Design review of a minibinder against bacteriocin-protection protein

A glycine in a loop of the target, bacteriocin-protection protein, marked this site: having no side chain, it presented bare backbone to an 81-residue minibinder. Around it lay methionines, a proline, a leucine and several charged residues. All structures and outcomes here were computed rather than measured, with effects on binding predicted from modelled interfaces.

Target sequence: MKANDDLPVVTFETREQLRAWLMENHATSAGIWLRIYKKASGVQSVAFEEVLDEGLCFGWSESMRRKGDEQSYLQKFTPRRTKGTTSKRNLEHAKRLIEEGKMMPAGLRALGMA

Starting binder: SLEDDPGATEEERKTAKTLRTFKITIENAIEMIQVTIQVGIDEKKSGKLNKETLKKVLLTIARHIENAVKYMIAVVKMHFQ

Folding the sequences together gives this model.
Amino acid sequence: MKANDDLPVVTFETREQLRAWLMENHATSAGIWLRIYKKASGVQSVAFEEVLDEGLCFGWSESMRRKGDEQSYLQKFTPRRTKGTTSKRNLEHAKRLIEEGKMMPAGLRALGMA
Amino acid sequence: SLEDDPGATEEERKTAKTLRTFKITIENAIEMIQVTIQVGIDEKKSGKLNKETLKKVLLTIARHIENAVKYMIAVVKMHFQ
């Protein structure tokens, strides 16, 4: 397993690119630093709320932020290691993600719903 | 898992990886379809299903299938184009 400082920096322009990466890597990767561009920069980038949704789908979570460059920040994004208490907000988001066809079994297991 | 055959070509290894990815994708989709059906059953505590509940379940199933197929197509494009 890698220490936090060893995680690769990855940029995704779209939610679909992030999701494709998670489909392939969510079960084996120790995590990444997501470079997310600020909306004012004009650079195409996955939005933070999309990262939150995909994290719920695959059982991954956001934590620390680091400064990126003038136009971006780095978001630590890693597999969830412990089941958290399932909040009402997470249950509502999980229901929506199931109805949208986006929820994955790994996400349900991380939420204690499977 | 990936083929670890030292005699395999790169194309053979990509094909094996792609087919393994299809298997996992379909297994995940089947599990989510089963969850979707079970949620619909649980929401009908009277034992009666109305047509709106069945419609929502079918639409949700269709979305899971659609997303699985879209991903498998994207994987083929990624590995072979």
């Amino acid at each position: 397993m890698k220490a936090n400082d060893d995680l690769p920096v990855v940029t995704f322009e779209t939610r679909e690119q992030l999701r494709a990466w998670l489909m392939e890597n969510h079960a084996t990767s120790a995590g990444i630093w997501l470079r997310i561009y600020k909306k004012a920069s004009g650079v195409q980038s996955v939005a933070f709320e999309e990262v939150l949704d995909e994290g719920l789908c695959f059982g991954w979570s956001e934590s620390m932020r680091r400064k990126g460059d003038e136009q971006s920040y780095l978001q630590k994004f890693t597999p969830r290691r412990t089941k958290g208490t399932t909040s009402k907000r997470n249950l509502e988001h999980a229901k929506r993600l199931i109805e949208e066809g986006k929820m994955m079994p790994a996400g349900l297991r991380a939420l204690g719903m499977a | 898992s990936l083929e670890d055959d030292p005699g395999a070509t790169e194309e053979e290894r990509k094909t094996a990886k792609t087919l393994r990815t299809f298997k996992i994708t379909i297994e995940n989709a089947i599990e989510m379809i089963q969850v979707t059906i079970q949620v619909g059953i649980d929401e009908k505590k009277s034992g009666k299903l109305n047509k709106e509940t069945l419609k929502k379940v079918l639409l949700t199933i269709a979305r899971h299938i659609e997303n699985a197929v879209k991903y498998m197509i994207a994987v083929v494009k990624m590995h072979f184009q």

Each mutant was compared with the template, meaning the best design so far, which was initially the starting binder.

Mutant 1. The edit changed tyrosine 71 to lysine in the binder's second helix, where the ring had rested against target Ala20 and Met23. The mutant underperformed the template in silico by a wide margin. It could not be placed reliably on the target, so no contacts explained the loss, although positive charge may have been unwelcome near target Arg19.

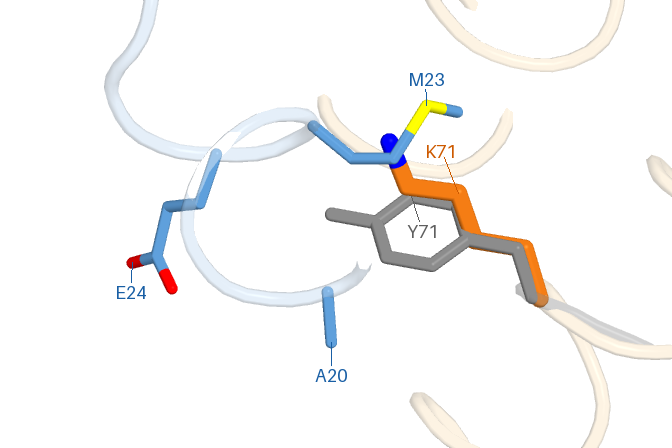
Tyrosine 71 to lysine, overlaid on the template's pose, with the old side chain gray, the new one orange, and target Ala20, Met23 and Glu24 blue. The close-ups each come from a single predicted structure, whose polar contacts are dashed; the discussion ignores those that don't recur across predictions.

Mutant 2. Threonine 60 to lysine replaced a second-helix residue that lay against target Ile98 and Glu99. This mutant also underperformed severely in silico. Its binding arrangement was uncertain, leaving only the guess that a long, charged side chain fitted poorly where a compact one had sat.

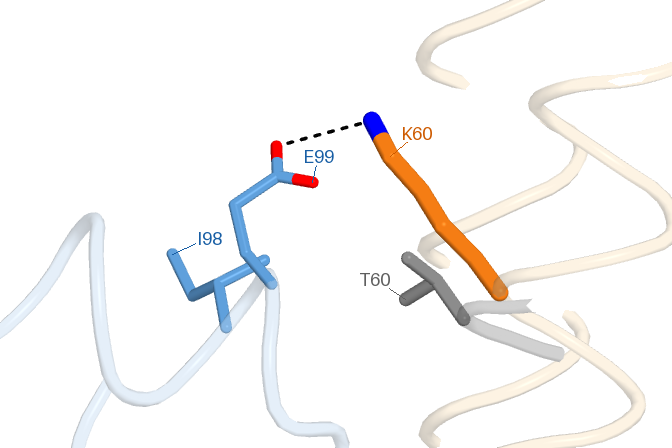
Threonine 60 to lysine, beside target Ile98 and Glu99.

Mutant 3. At the same contact with target Ile98 and Glu99, the edit was threonine 60 to isoleucine. The result was about level with the template, which was retained. Isoleucine touched only Glu99, and binder His64 lost its hydrogen bond to the target's Ile98 backbone, while gains included a salt bridge from binder Arg20 to target Glu24. Isoleucine branches near the backbone as threonine does, suggesting that shape mattered more than the hydroxyl group.

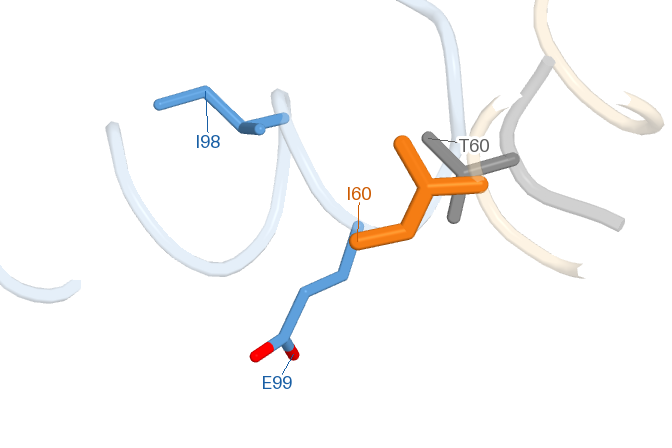
Threonine 60 to isoleucine, with target Ile98 and Glu99.

Mutant 4. Histidine 64 to isoleucine altered a second-helix residue that covered target Gly101 and hydrogen-bonded to the backbone of both Ile98 and Gly101. Predicted performance hardly moved. Isoleucine still covered Gly101 but made neither bond, and binder Thr60 lost contact with target Ile98. Nonpolar packing over the glycine was apparently an adequate substitute.

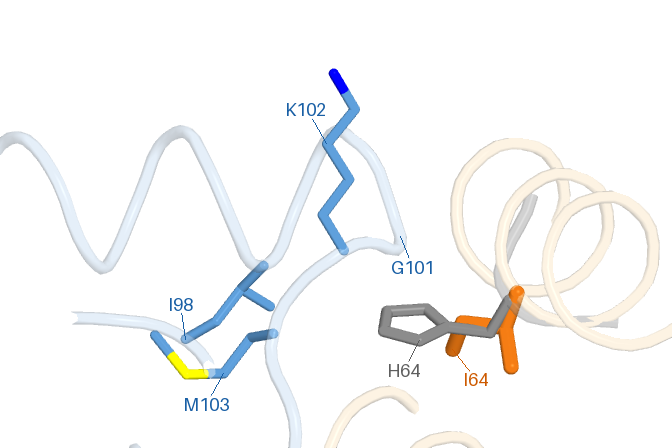
Histidine 64 to isoleucine, near target Ile98, Gly101, Lys102 and Met103.

Mutant 5. In the binder's first helix, lysine 17 to glutamate reversed the charge of a residue that had formed a salt bridge with target Glu24. The mutant roughly matched the template in silico. Two negative charges now sat close together, so the original pair probably contributed little, as is common where water screens charges.

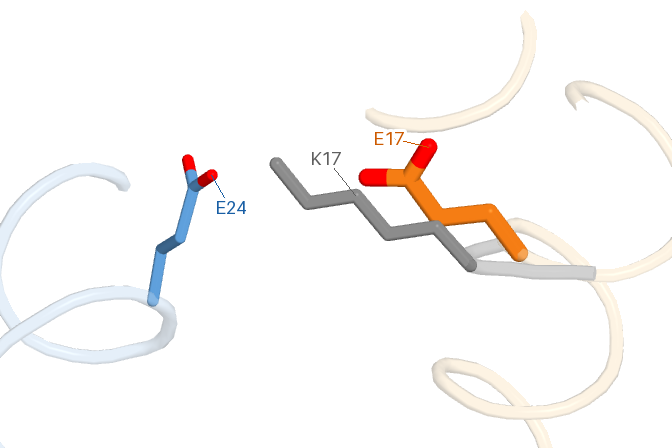
Lysine 17 to glutamate, opposite target Glu24.

Mutant 6. Glutamate 31 to tyrosine replaced a first-helix residue that leaned on target Pro105 and paired with the charge of Arg109. In silico, the mutant underperformed heavily. Tyrosine kept the proline contact without the salt bridge, and binder His64 traded its hydrogen bond to target Ile98 for simple packing. The bulky ring may have shifted how the binder sat, though the contacts alone did not establish the cause.

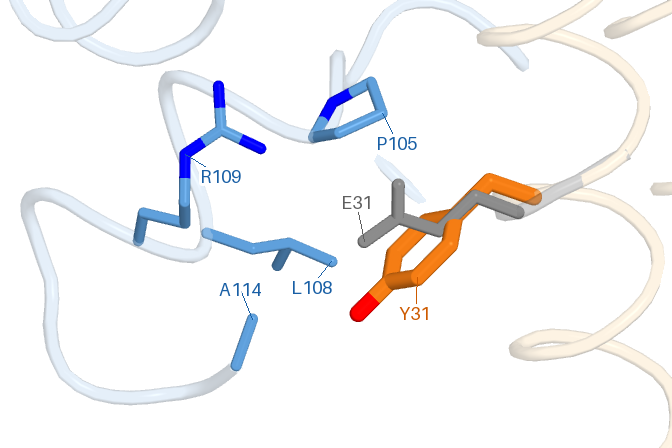
Glutamate 31 to tyrosine, among target Pro105, Leu108, Arg109 and Ala114.

Mutant 7. Threonine 25 to leucine enlarged a first-helix residue that only grazed target Met23. No clear predicted difference followed. Leucine settled against Met23 and binder Thr21 gained a hydrogen bond to target Glu24, but binder Tyr71 lost its Met23 contact and picked up target Arg19. The gains and losses may have cancelled.

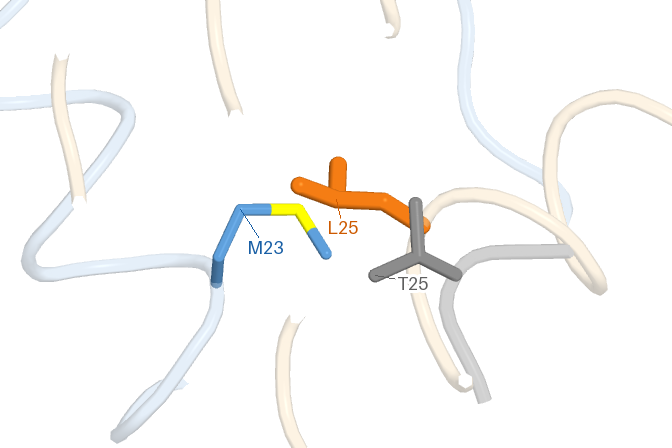
Threonine 25 to leucine, next to target Met23.

Mutant 8. The edit was threonine 60 to histidine, at the binder position touching target Ile98 and Glu99. The mutant greatly underperformed the template in silico. Histidine kept only Glu99, binder His64 lost its bond to the Ile98 backbone, and binder Arg20 replaced Lys17 as the partner of target Glu24. Much of this had also happened harmlessly with isoleucine, so the contacts explained little. A preference for compact, beta-branched side chains would fit all three substitutions.

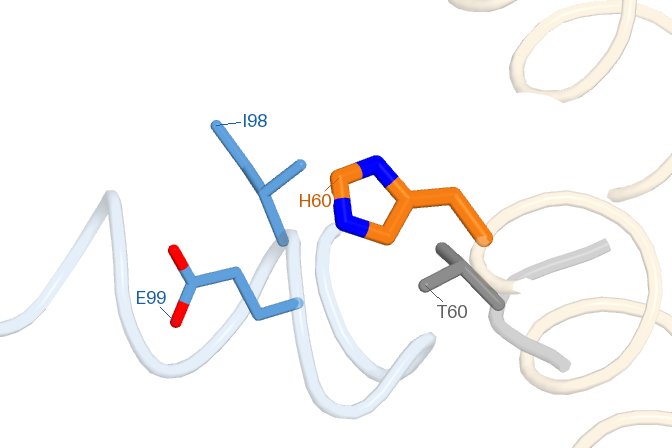
Threonine 60 to histidine, alongside target Ile98 and Glu99.

Mutant 9. Tyrosine 71 to arginine exchanged the binder ring lying on target Ala20 and Met23 for a long, basic side chain. It underperformed in silico, though less severely than lysine had. Arginine held Met23 but lost Ala20, and binder His64 moved one backbone hydrogen bond from target Ile98 to Met103. Both basic residues had now fared poorly here, consistent with repulsion from target Arg19.

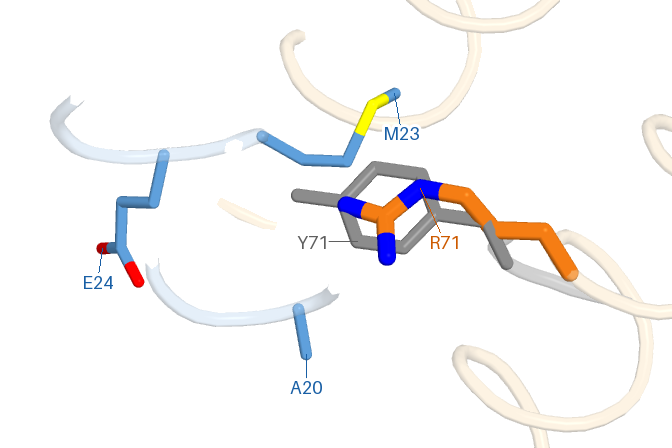
Tyrosine 71 to arginine, with target Ala20, Met23 and Glu24.

Mutant 10. Lysine 17 to alanine trimmed away the binder side chain that paired with target Glu24. Mutant and template performed about equally in silico. Alanine made no persistent contact with the target, which reinforced the inference that this salt bridge was dispensable.

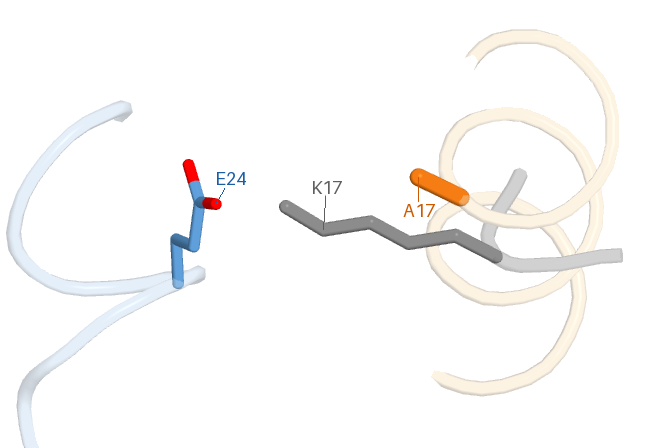
Lysine 17 to alanine, shown with target Glu24.

Mutant 11. Asparagine 28 to isoleucine put a hydrophobic residue where the first helix met target Met104 and Pro105. The mutant underperformed in silico. Both contacts survived, but binder Glu31 lost its salt bridge to target Arg109. That loss may have been a symptom of the branched side chain fitting awkwardly, rather than the cause of the decline.

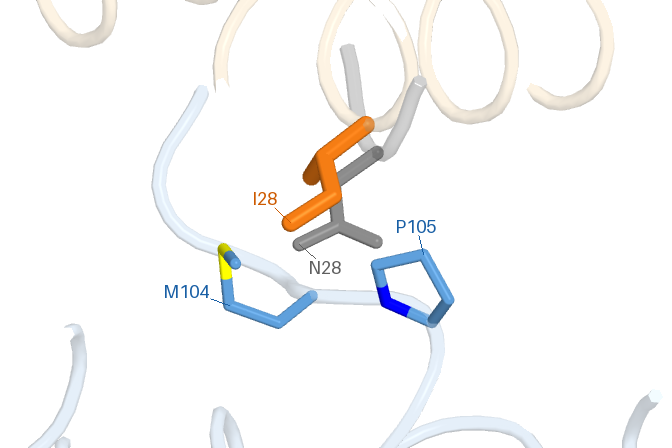
Asparagine 28 to isoleucine, against target Met104 and Pro105.

Mutant 12. Glutamate 31 to isoleucine removed the binder acid that touched target Pro105 and bridged to Arg109. The prediction was essentially unchanged. Isoleucine stayed on Pro105, and no contacts shifted elsewhere. The salt bridge therefore seemed replaceable, making tyrosine's bulk the likelier reason for the earlier loss at this position.

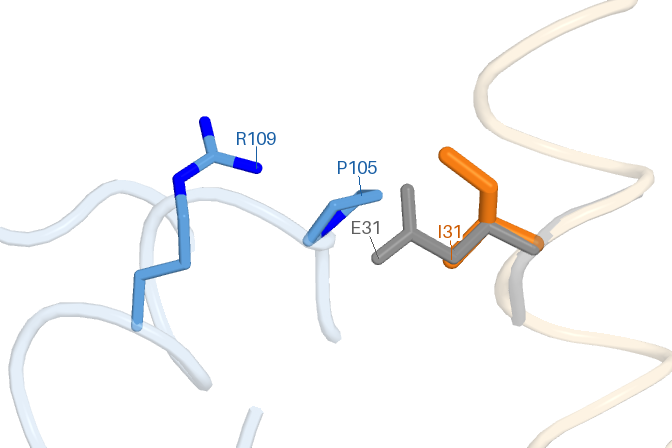
Glutamate 31 to isoleucine, beside target Pro105 and Arg109.

Mutant 13. Histidine 64 to threonine shortened the binder residue that lay over target Gly101 and bonded to the Ile98 and Gly101 backbone. This mutant underperformed the template in silico. Threonine scarcely reached Gly101, and among other shifts, binder Glu3 approached the like charge of target Glu24. Since isoleucine had been tolerated without the hydrogen bonds, poor coverage of the glycine was the more plausible fault.

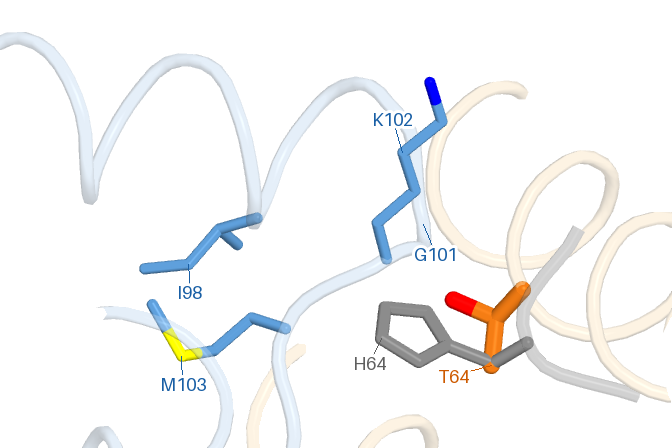
Histidine 64 to threonine, near target Ile98, Gly101, Lys102 and Met103.

Mutant 14. Valine 35 to tyrosine placed an aromatic ring where the first helix touched target Leu108. The mutant outperformed the starting binder in silico and became the template. Tyrosine kept the Leu108 contact, while binder Lys17 lost its salt bridge to target Glu24. No new partner accounted for the gain, but the larger ring may have covered the hydrophobic surface more fully.

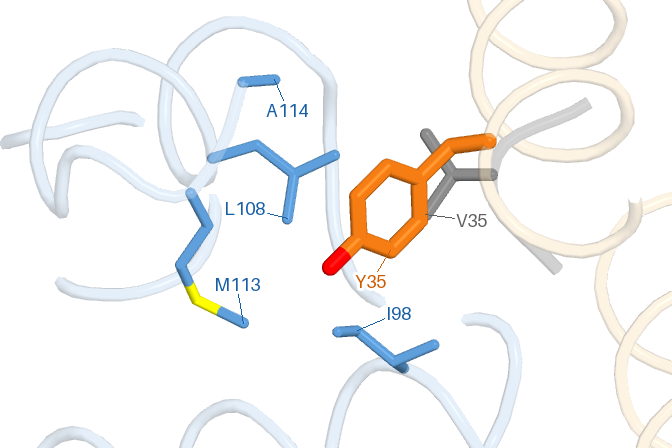
Valine 35 to tyrosine, among target Ile98, Leu108, Met113 and Ala114.

Mutant 15. On the new template, tyrosine 35 to aspartate swapped the ring on target Leu108 for a short acid. The mutant underperformed sharply in silico, so Tyr35 stayed. Aspartate only brushed Leu108, binder Thr60 lost target Glu99, and binder Lys56 came near the like charge of target Lys95. Losing nonpolar cover while placing a charge beside leucine was probably costly.

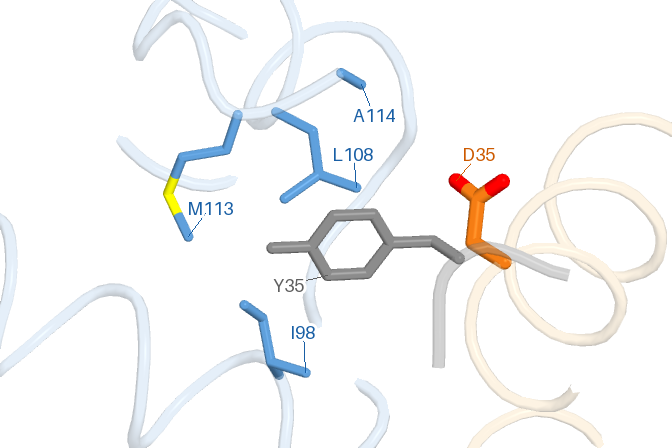
Tyrosine 35 to aspartate, with target Ile98, Leu108, Met113 and Ala114.

Mutant 16. Tyrosine 71 to threonine put a small, neutral residue in place of the binder ring on target Ala20 and Met23. It outperformed the template in silico and was carried forward. Threonine made only glancing contact with target Arg19 and Met23, but binder Thr21 now met target Met23 and Glu24, and binder Ile24 also reached Met23. Removing bulk without adding charge may have let the first helix settle closer.

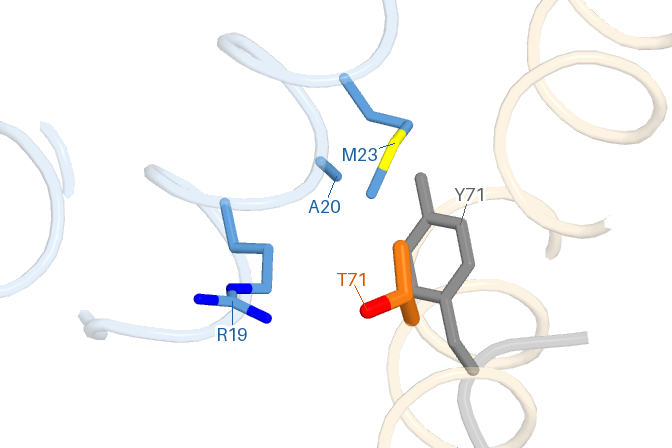
Tyrosine 71 to threonine, near target Arg19, Ala20 and Met23.

The best design overall combined valine 35 to tyrosine with tyrosine 71 to threonine. It outperformed the starting binder in silico, and its interface was predicted with confidence.

Final binder: SLEDDPGATEEERKTAKTLRTFKITIENAIEMIQYTIQVGIDEKKSGKLNKETLKKVLLTIARHIENAVKTMIAVVKMHFQ

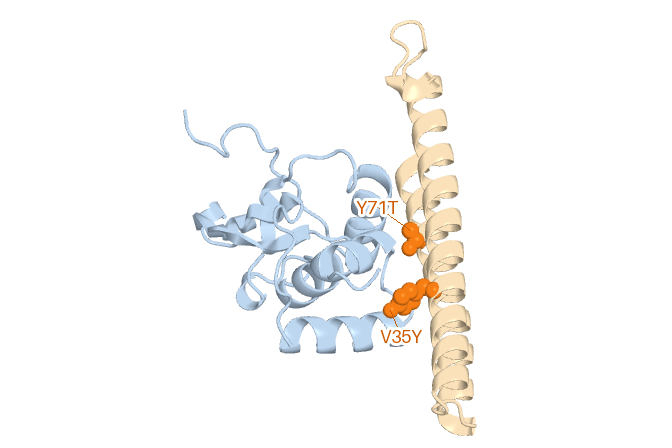
The final complex, with the target pale blue, the binder pale orange, and binder Tyr35 and Thr71 as orange spheres.

The predictions favored a binder whose first helix covered the target's hydrophobic stretch from Met103 to Leu108, using Asn28, Glu31, Met32 and Tyr35. Binder position 35 did best with an aromatic ring and poorly with aspartate. Position 31 accepted glutamate or isoleucine but not tyrosine, and position 28 preferred asparagine to isoleucine.

Around target Gly101, the predictions favored enough bulk at binder position 64 to cover the glycine, as histidine and isoleucine did and threonine did not. Position 60 suited threonine or isoleucine, with lysine and histidine strongly disfavored. Binder Arg63 and Asn67 hydrogen-bonded to the target backbone, although they, like Met32, were never varied.

Near target Met23, the predictions favored threonine at binder position 71, tested only alongside Tyr35, with the first helix supplying the packing. Lysine and arginine were the residues to avoid at 71. Across the site, fit and nonpolar coverage appeared to matter more than the salt bridges from binder positions 17 and 31.